Biochemist: The target is a phage major tail protein, with this sequence: MAEERSEITPATAIKVTPTSGTVEKGKTTTLTVSFEPESATDKTFRAVSADPSTGTIAVKDMVITVTGVKAGKVSIPVISGNGQFATVAEVTVTEAGAAG

The starting binder is a nanobody, numbered sequentially along its chain: QVQLQESGGGLVQPGGSLRLSCAASGFTFSNAFMSWVRQAPGEGREWVSYIVIKTGDTYYADSVKGRFTIARDNVKNTLYLLMDSLKSDDTAVYYCARLDLRIGKTVRINEADVWGQGTQVTVSS

Computed backbone of the complex, before any changes:
């Protein structure tokens, strides 16, 4: 395997926890990004909302905050900073109260 | 049948520009997660760029940032890679790929579920 740096610990996986969740319209929920192994040197990543009209995101450190905008499902793809790994979480935005 | 077909490769001088195209068929392009991956002679595959087709959000490897632009045309179901300021290190076969992102699954970018045949880019002084 080609070597990038002798002092780095390469990640073998990127994960998002929880992999699925819910949030009420107008409220927020969080997703946490992690890497395997925990000792991985590069823990940078990028995340986007696949549908910002349903749910928007903000990223700080290893936490993605999802804001519900409109009832529906939205995927949140997450890509490692070196671009080698990707995963996706799903958030279901529900109507306020009993609306389903 | 799902297909990706690249075109636009060729021989170019250092500092030159090329535009690669990838025609997609057999799937809903507008919902896809698409990438460009390259493989230089004797090397493994190297991820170049990734786009969320629906939103237009783009990502680039550090080695091409500022020089390459990924773009899409949802009317023509076509993915593009616009390459400027080409260097000899950019010499490779360039592949268009569709990522099979599933909830809670780690996917290696170079293990996409649909690949094109590749188009050769050669940057020679």
């Amino acid at each position: 395997m080609a070597e990038e740096r002798s002092e780095i610990t390469p990640a073998t996986a990127i994960k998002v926890t929880p992999t699925s969740g819910t949030v009420e319209k107008g409220k927020t929920t969080t997703l946490t990004v992690s890497f395997e192994p925990e000792s991985a040197t590069d823990k940078t990543f990028r995340a986007v909302s696949a549908d910002p009209s349903t749910g928007t995101i903000a990223v700080k450190d290893m936490v993605i905050t999802v804001t519900g905008v409109k009832a529906g499902k939205v995927s949140i793809p997450v890509i490692s900073g070196n671009g080698q790994f990707a995963t996706v979480a799903e958030v279901t935005v529900t109507e306020a109260g009993a609306a389903g | 049948q799902v297909q990706l077909q690249e075109s636009g490769g060729g021989l170019v001088q250092p500092g030159g520009s090329l535009r690669l195209s990838c025609a997609a068929s057999g799937f809903t392009f507008s919902n896809a997660f698409m990438s460009w991956v390259r493989q230089a002679p004797g090397e493994g595959r190297e991820w170049v760029s990734y786009i969320v087709i629906k939103t237009g959000d783009t990502y680039y490897a550090d080695s091409v940032k500022g020089r390459f632009t990924i773009a899409r045309d949802n009317v023509k179901n076509t993915l593009y890679l616009l390459m400027d300021s080409l260097k000899s290190d950019d010499t490779a076969v360039y592949y268009c790929a569709r990522l099979d992102l599933r909830i809670g699954k780690t996917v290696r970018i170079n293990e996409a579920d649909v690949w094109g045949q590749g188009t050769q880019v050669t940057v020679s002084s």

Structural biologist: All the structures and binding outcomes here are computed predictions, not measurements.

Biochemist: The first variant changes the binder's Ile109 to His. In CDR3, the isoleucine lies against the target's Gly83, Gln84 and Phe85, pairing backbones with Gln84. What happens?

Structural biologist: It comes out about level in the prediction, so the starting design remains our template, the best so far. Histidine keeps the backbone pairing and adds a hydrogen bond to Gln84 but loses Gly83 and Phe85, perhaps an even trade.

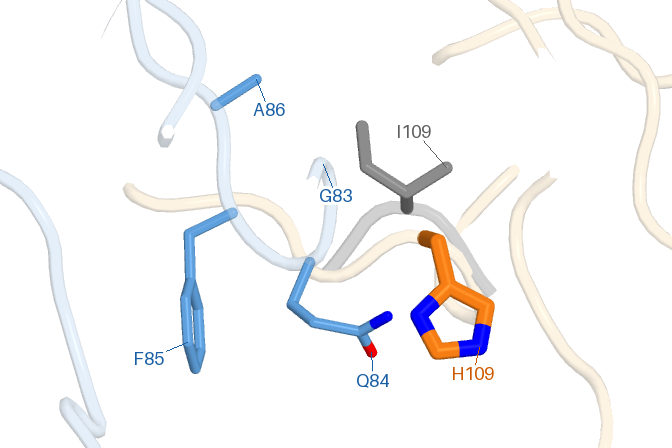
Ile109 to His, with the old side chain gray, the new one orange, and target residues Gly83, Gln84, Phe85 and Ala86 blue. Throughout, dashed lines are the polar contacts of just the one model drawn; the text follows the consensus of the predictions, so the two can differ.

Biochemist: What about Val52 to Phe in CDR2? The valine only grazes the target's Val48 and Pro77.

Structural biologist: That comes out ahead and becomes the template. The ring rests against the target's Val48, Ala50 and Pro77, probably filling hydrophobic space that valine leaves open. Nearby, the binder's Phe33 shifts to target Ile79, while binder Leu101 picks up Pro77.

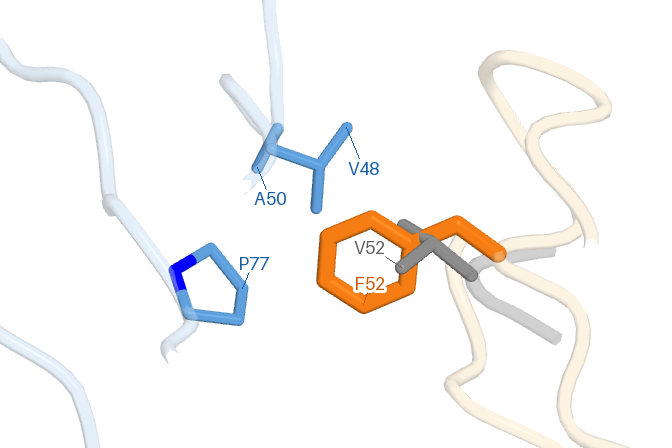
Val52 to Phe, beside target residues Val48, Ala50 and Pro77.

Biochemist: In CDR3, Thr106 touches the target's Ala13 and Phe85 and hydrogen bonds to its Ile14 backbone. How does Thr106 to Asn fare?

Structural biologist: The prediction puts it behind. Asparagine makes the same contacts, so they don't explain the drop. Threonine's branched side chain may better support an extended backbone.

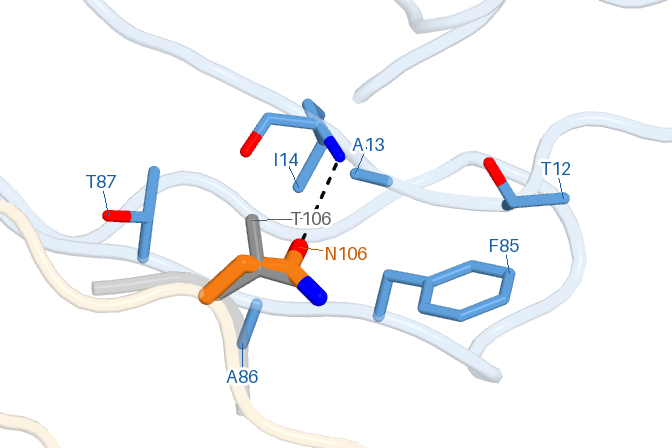
Thr106 to Asn, near target residues Ala13, Ile14 and Phe85.

Biochemist: Take Tyr59 to Lys in CDR2, with Arg102 to Val and Gly104 to Met in CDR3. On the target, the tyrosine contacts Arg46, the arginine skims Thr87 and Val88, and the glycine pairs backbones with Val88.

Structural biologist: Together they come out behind. Lysine trades Arg46 for a hydrogen bond to the target's Gly81 backbone, valine stays peripheral, and methionine meets target Thr19 but lacks the Val88 bond. Lost aromatic packing could matter, though no edit can be singled out.

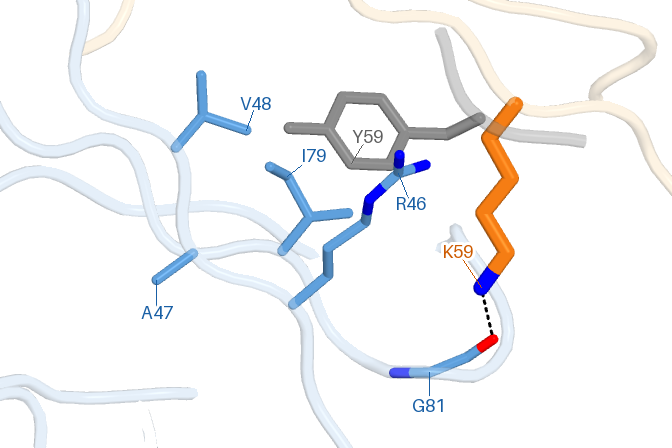
Tyr59 to Lys, with target residues Arg46, Ile79 and Gly81.

Biochemist: And Ile103 to Val? This CDR3 isoleucine reaches the target's Thr19, Val88 and Glu90.

Structural biologist: It is roughly a tie, and the template stays. The shorter valine retains only Thr19, suggesting that the other contacts contribute little here.

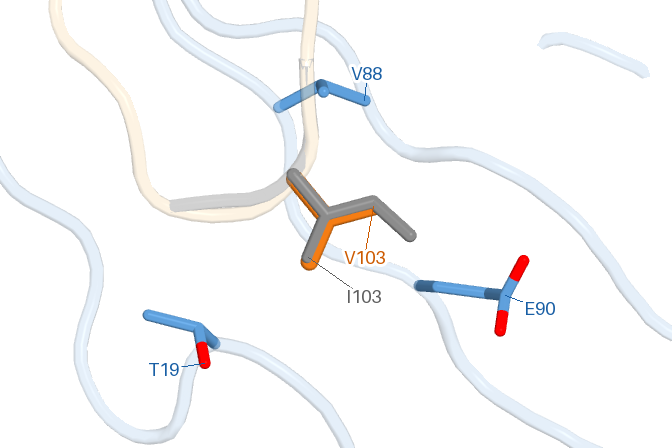
Ile103 to Val, alongside target residues Thr19, Val88 and Glu90.

Biochemist: Tyr50 in CDR2 leans on the target's Ile79. What does Tyr50 to Phe do?

Structural biologist: The variant comes out about even, so tyrosine is kept. Phenylalanine still meets Ile79, with some reshuffling of neighboring contacts. The hydroxyl appears dispensable in this template.

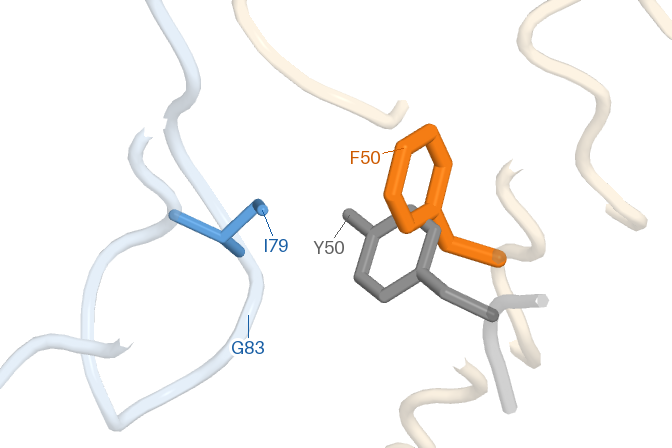
Tyr50 to Phe, near target residues Ile79 and Gly83.

Biochemist: Leu101 in CDR3 sits against the target's Pro77, Ala86 and Val88. How about Leu101 to Phe?

Structural biologist: It falls far behind in the prediction. The ring touches the same residues, so the contacts alone give no explanation. A flat, rigid side chain may fit this hydrophobic patch less comfortably than leucine.

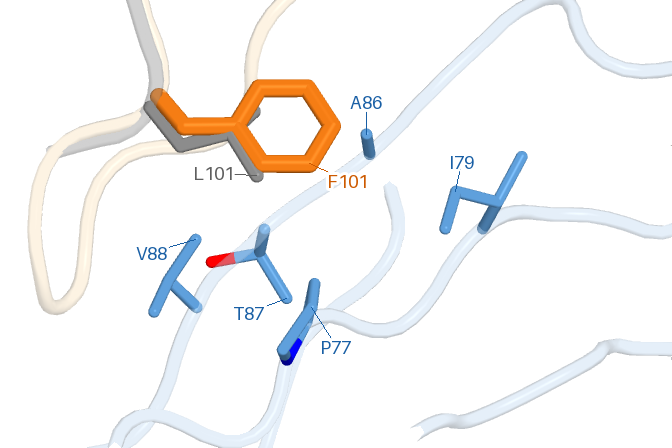
Leu101 to Phe, among target residues Pro77, Ala86 and Val88.

Biochemist: And Leu101 to Glu, at that same patch?

Structural biologist: This also comes out far behind. Glutamate loses the target's Pro77 and Ala86 and hardly reaches Val88, although binder Ile103 gains target Ala89. The nonpolar surface probably offers little compensation for stripping water from a charge.

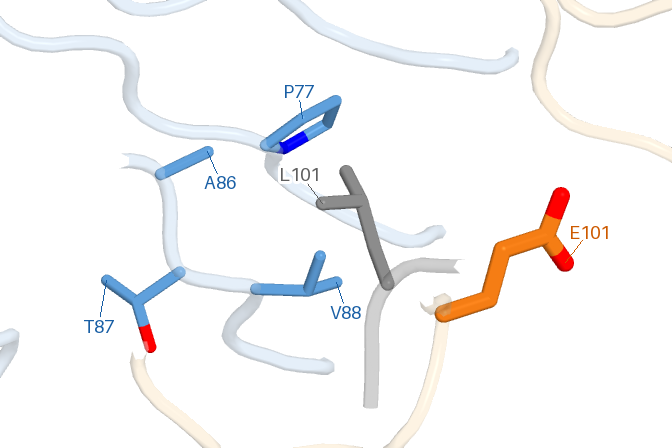
Leu101 to Glu, with target residues Pro77, Ala86 and Val88.

Biochemist: Consider Tyr59 to Asp, Ile103 to Asn and Arg108 to Tyr together. On the target, the original tyrosine meets Arg46, the isoleucine meets Thr19, Val88 and Glu90, and the CDR3 arginine meets Phe85.

Structural biologist: The combination lands behind the template. Aspartate has no stable contact, asparagine only brushes the surface, and binder Gly104 loses its bond to Val88. The new tyrosine keeps Phe85 and adds packing and a hydrogen bond at target Thr12. The losses may outweigh that gain, but the edits aren't separated.

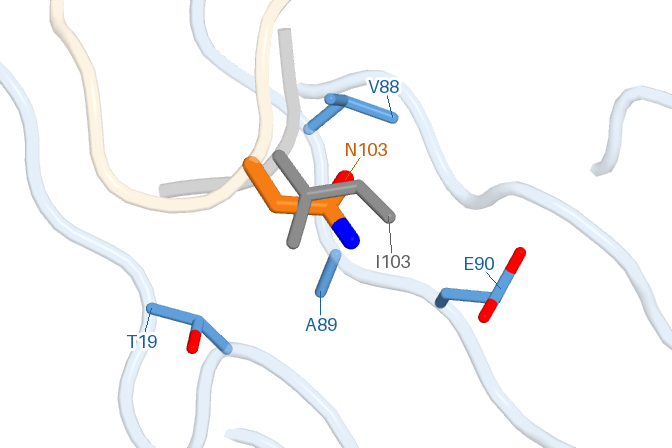
Ile103 to Asn, near target residues Thr19, Val88, Ala89 and Glu90.

Biochemist: What of Ile109 to Tyr? In this template, the isoleucine touches the target's Gln84 and pairs with its backbone.

Structural biologist: In the prediction it comes out ahead, so the template now carries Phe52 and Tyr109. Tyrosine keeps the same Gln84 contacts, while binder Tyr50 gains target Gly83 and binder Ile103 loses target Val88. The interface may settle differently, but the contacts offer no clear cause.

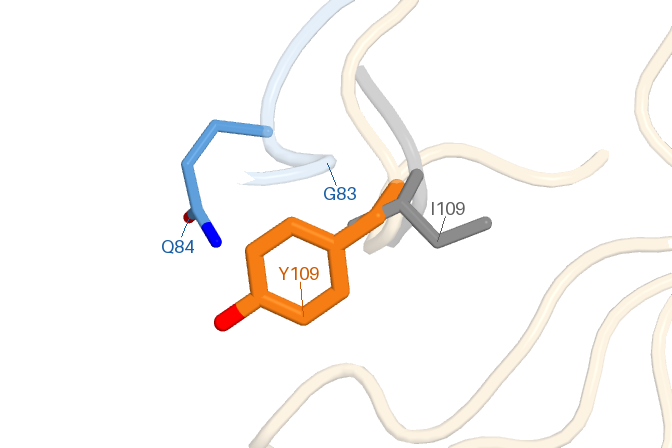
Ile109 to Tyr, beside target residues Gly83 and Gln84.

Biochemist: The binder's Gly104 forms a backbone hydrogen bond with the target's Val88. What follows from Gly104 to Phe?

Structural biologist: That variant comes out far behind. The prediction can't place it reliably on the target, so there are no new contacts to describe. The loop may need glycine's small size or backbone freedom, which would also fit the earlier variant with methionine here.

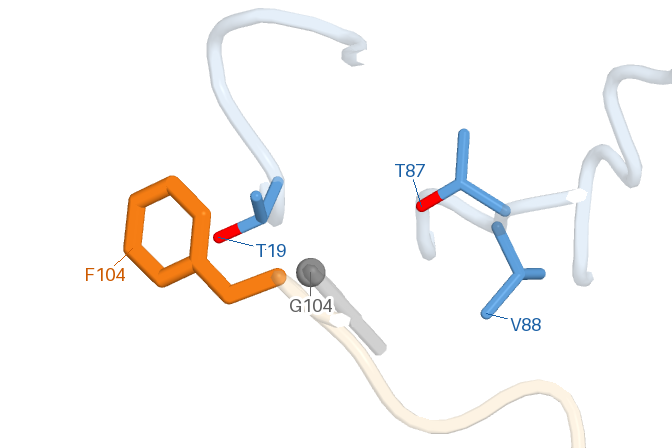
Gly104 to Phe, with target residues Thr19, Thr87 and Val88.

Biochemist: How does Leu101 to Met compare, given leucine's contacts with the target's Pro77, Ala86 and Val88?

Structural biologist: It comes out behind, though by less than phenylalanine or glutamate. Methionine touches the target's Ala86 and Thr87 but gives up Pro77 and Val88. Leucine's shape seems to matter as well as its hydrophobicity.

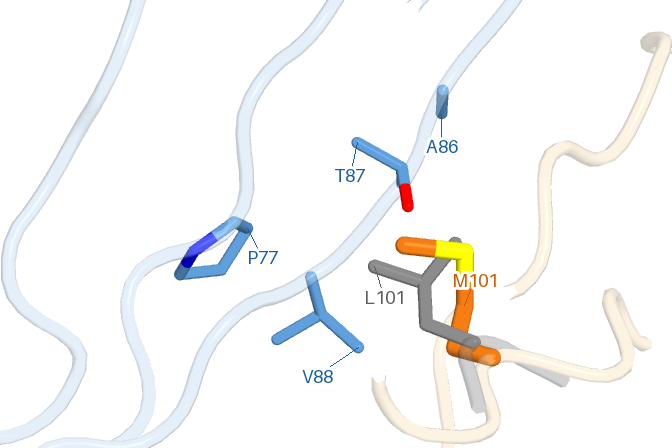
Leu101 to Met, among target residues Pro77, Ala86, Thr87 and Val88.

Biochemist: Now Tyr59 to Trp, Leu101 to Trp and Tyr109 to Gln. Binder Tyr59 currently touches target Arg46 and Ile79, the leucine occupies its usual patch, and binder Tyr109 pairs with target Gln84.

Structural biologist: The prediction leaves this variant far behind. Each position keeps its partners, and Trp101 even adds the target's Thr87, so lost contacts aren't the explanation. Excess bulk at 101 is plausible given the phenylalanine result, but the other edits may contribute.

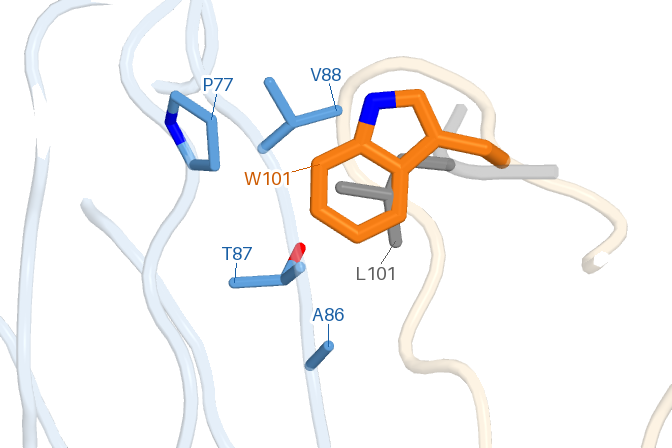
Leu101 to Trp, near target residues Pro77, Ala86, Thr87 and Val88.

Biochemist: What about Ile103 to Pro? The isoleucine now contacts the target's Thr19 and Glu90.

Structural biologist: It comes out about level, leaving the template unchanged. Proline touches the target's Thr19 and Val88, while binder Gly104 loses its backbone bond to Val88. The new packing or a stiffer loop may offset that loss.

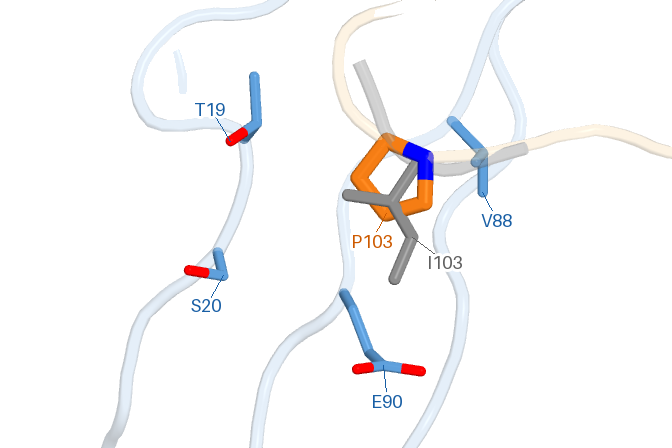
Ile103 to Pro, alongside target residues Thr19, Val88 and Glu90.

Biochemist: In this template, Lys54 of CDR2 makes only glancing contact with the target's Ala50 and Asp51. How does Lys54 to Tyr do?

Structural biologist: It ends up behind. Tyrosine reaches the target's Pro52, but the edit removes a positive charge near Asp51. Lysine forms a salt bridge there in the starting design, so that attraction may be worth more than the ring's packing.

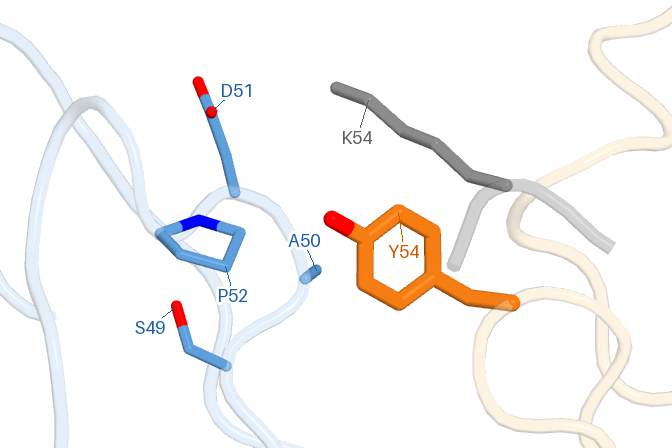
Lys54 to Tyr, beside target residues Ala50, Asp51 and Pro52.

Biochemist: And Arg108 to Phe, where the arginine lies along the target's Phe85?

Structural biologist: That comes out behind in the prediction. Phenylalanine also contacts Phe85, leaving the cause unclear. Arginine's charge or flexibility may help, consistent with the earlier combination containing tyrosine here.

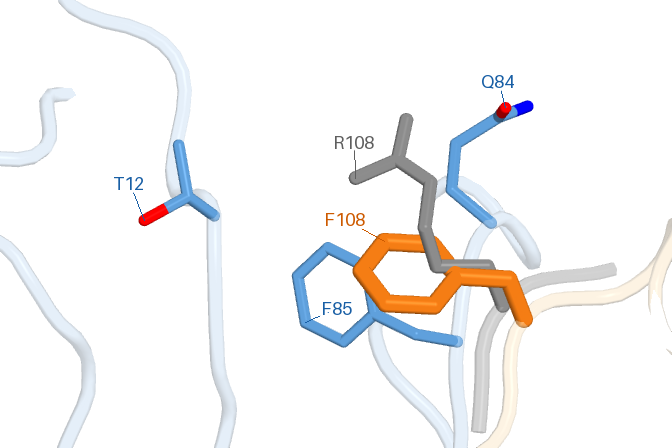
Arg108 to Phe, with target residues Thr12, Gln84 and Phe85.

Biochemist: Take Arg102 to Ile, Ile103 to Pro and Val107 to Thr, all in CDR3. On the target, the arginine skims Thr87 and Val88, the isoleucine touches Thr19 and Glu90, and the valine pairs backbones with Ala86.

Structural biologist: This set comes out ahead and becomes the template. The binder's Ile102 stays peripheral, Pro103 rests on target Val88 and Glu90, and Thr107 keeps the backbone pairing, while Gly104 again loses its bond. Proline alone ties, so the gain presumably needs at least one of the other edits, though the contacts don't reveal which.

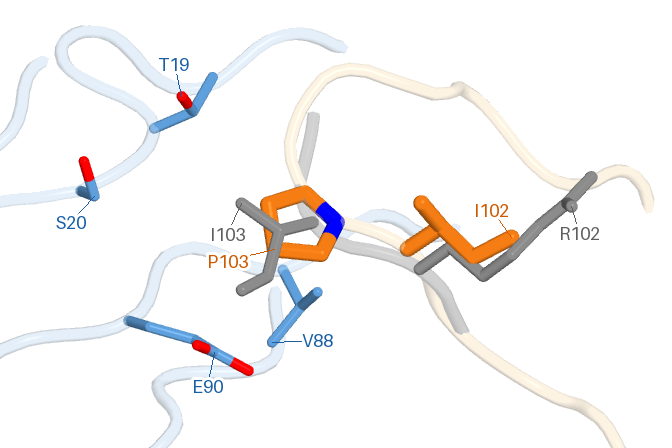
Ile103 to Pro and Arg102 to Ile, near target residues Thr19, Ser20, Val88 and Glu90.

Biochemist: Which design is best overall?

Structural biologist: That latest template, which comes out far ahead of the start and has a confidently predicted interface. It carries Val52 to Phe, Arg102 to Ile, Ile103 to Pro, Val107 to Thr and Ile109 to Tyr.

Its sequence is: QVQLQESGGGLVQPGGSLRLSCAASGFTFSNAFMSWVRQAPGEGREWVSYIFIKTGDTYYADSVKGRFTIARDNVKNTLYLLMDSLKSDDTAVYYCARLDLIPGKTTRYNEADVWGQGTQVTVSS

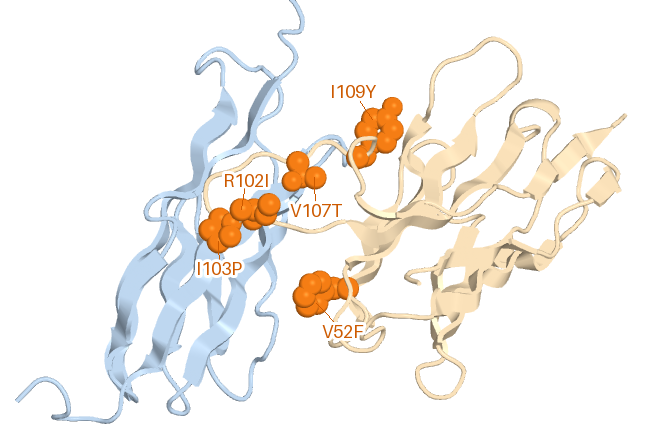
The final complex, with the target pale blue, the binder pale orange and side chains that differ from the start as orange spheres.

Biochemist: So what does this target want from a binder?

Structural biologist: The predictions favor hydrophobic cover over the target's Val48, Ala50, Pro77 and Ile79, supplied largely by the binder's aromatic Phe33, Tyr50, Phe52 and Tyr59. They also favor binder Lys54, which forms a salt bridge with target Asp51 in the final model.

Alongside, the CDR3 backbone at 105, 107 and 109 hydrogen bonds to the target's Thr87, Ala86 and Gln84. In that loop, the predictions prefer leucine at 101 against target Ala86 and Val88, glycine at 104, threonine at 106, arginine at 108 and tyrosine at 109. Position 103 tolerates valine or proline, with proline favored in company with Ile102 and Thr107.

They argue most strongly against a ring or a negative charge at binder position 101 and bulk at 104. They also disfavor methionine at 101, asparagine at 106 and aromatic replacements for Lys54 or Arg108. Added bulk is favored where there seems to be room, as at 52, but keeping or adding contacts does not by itself improve predicted binding.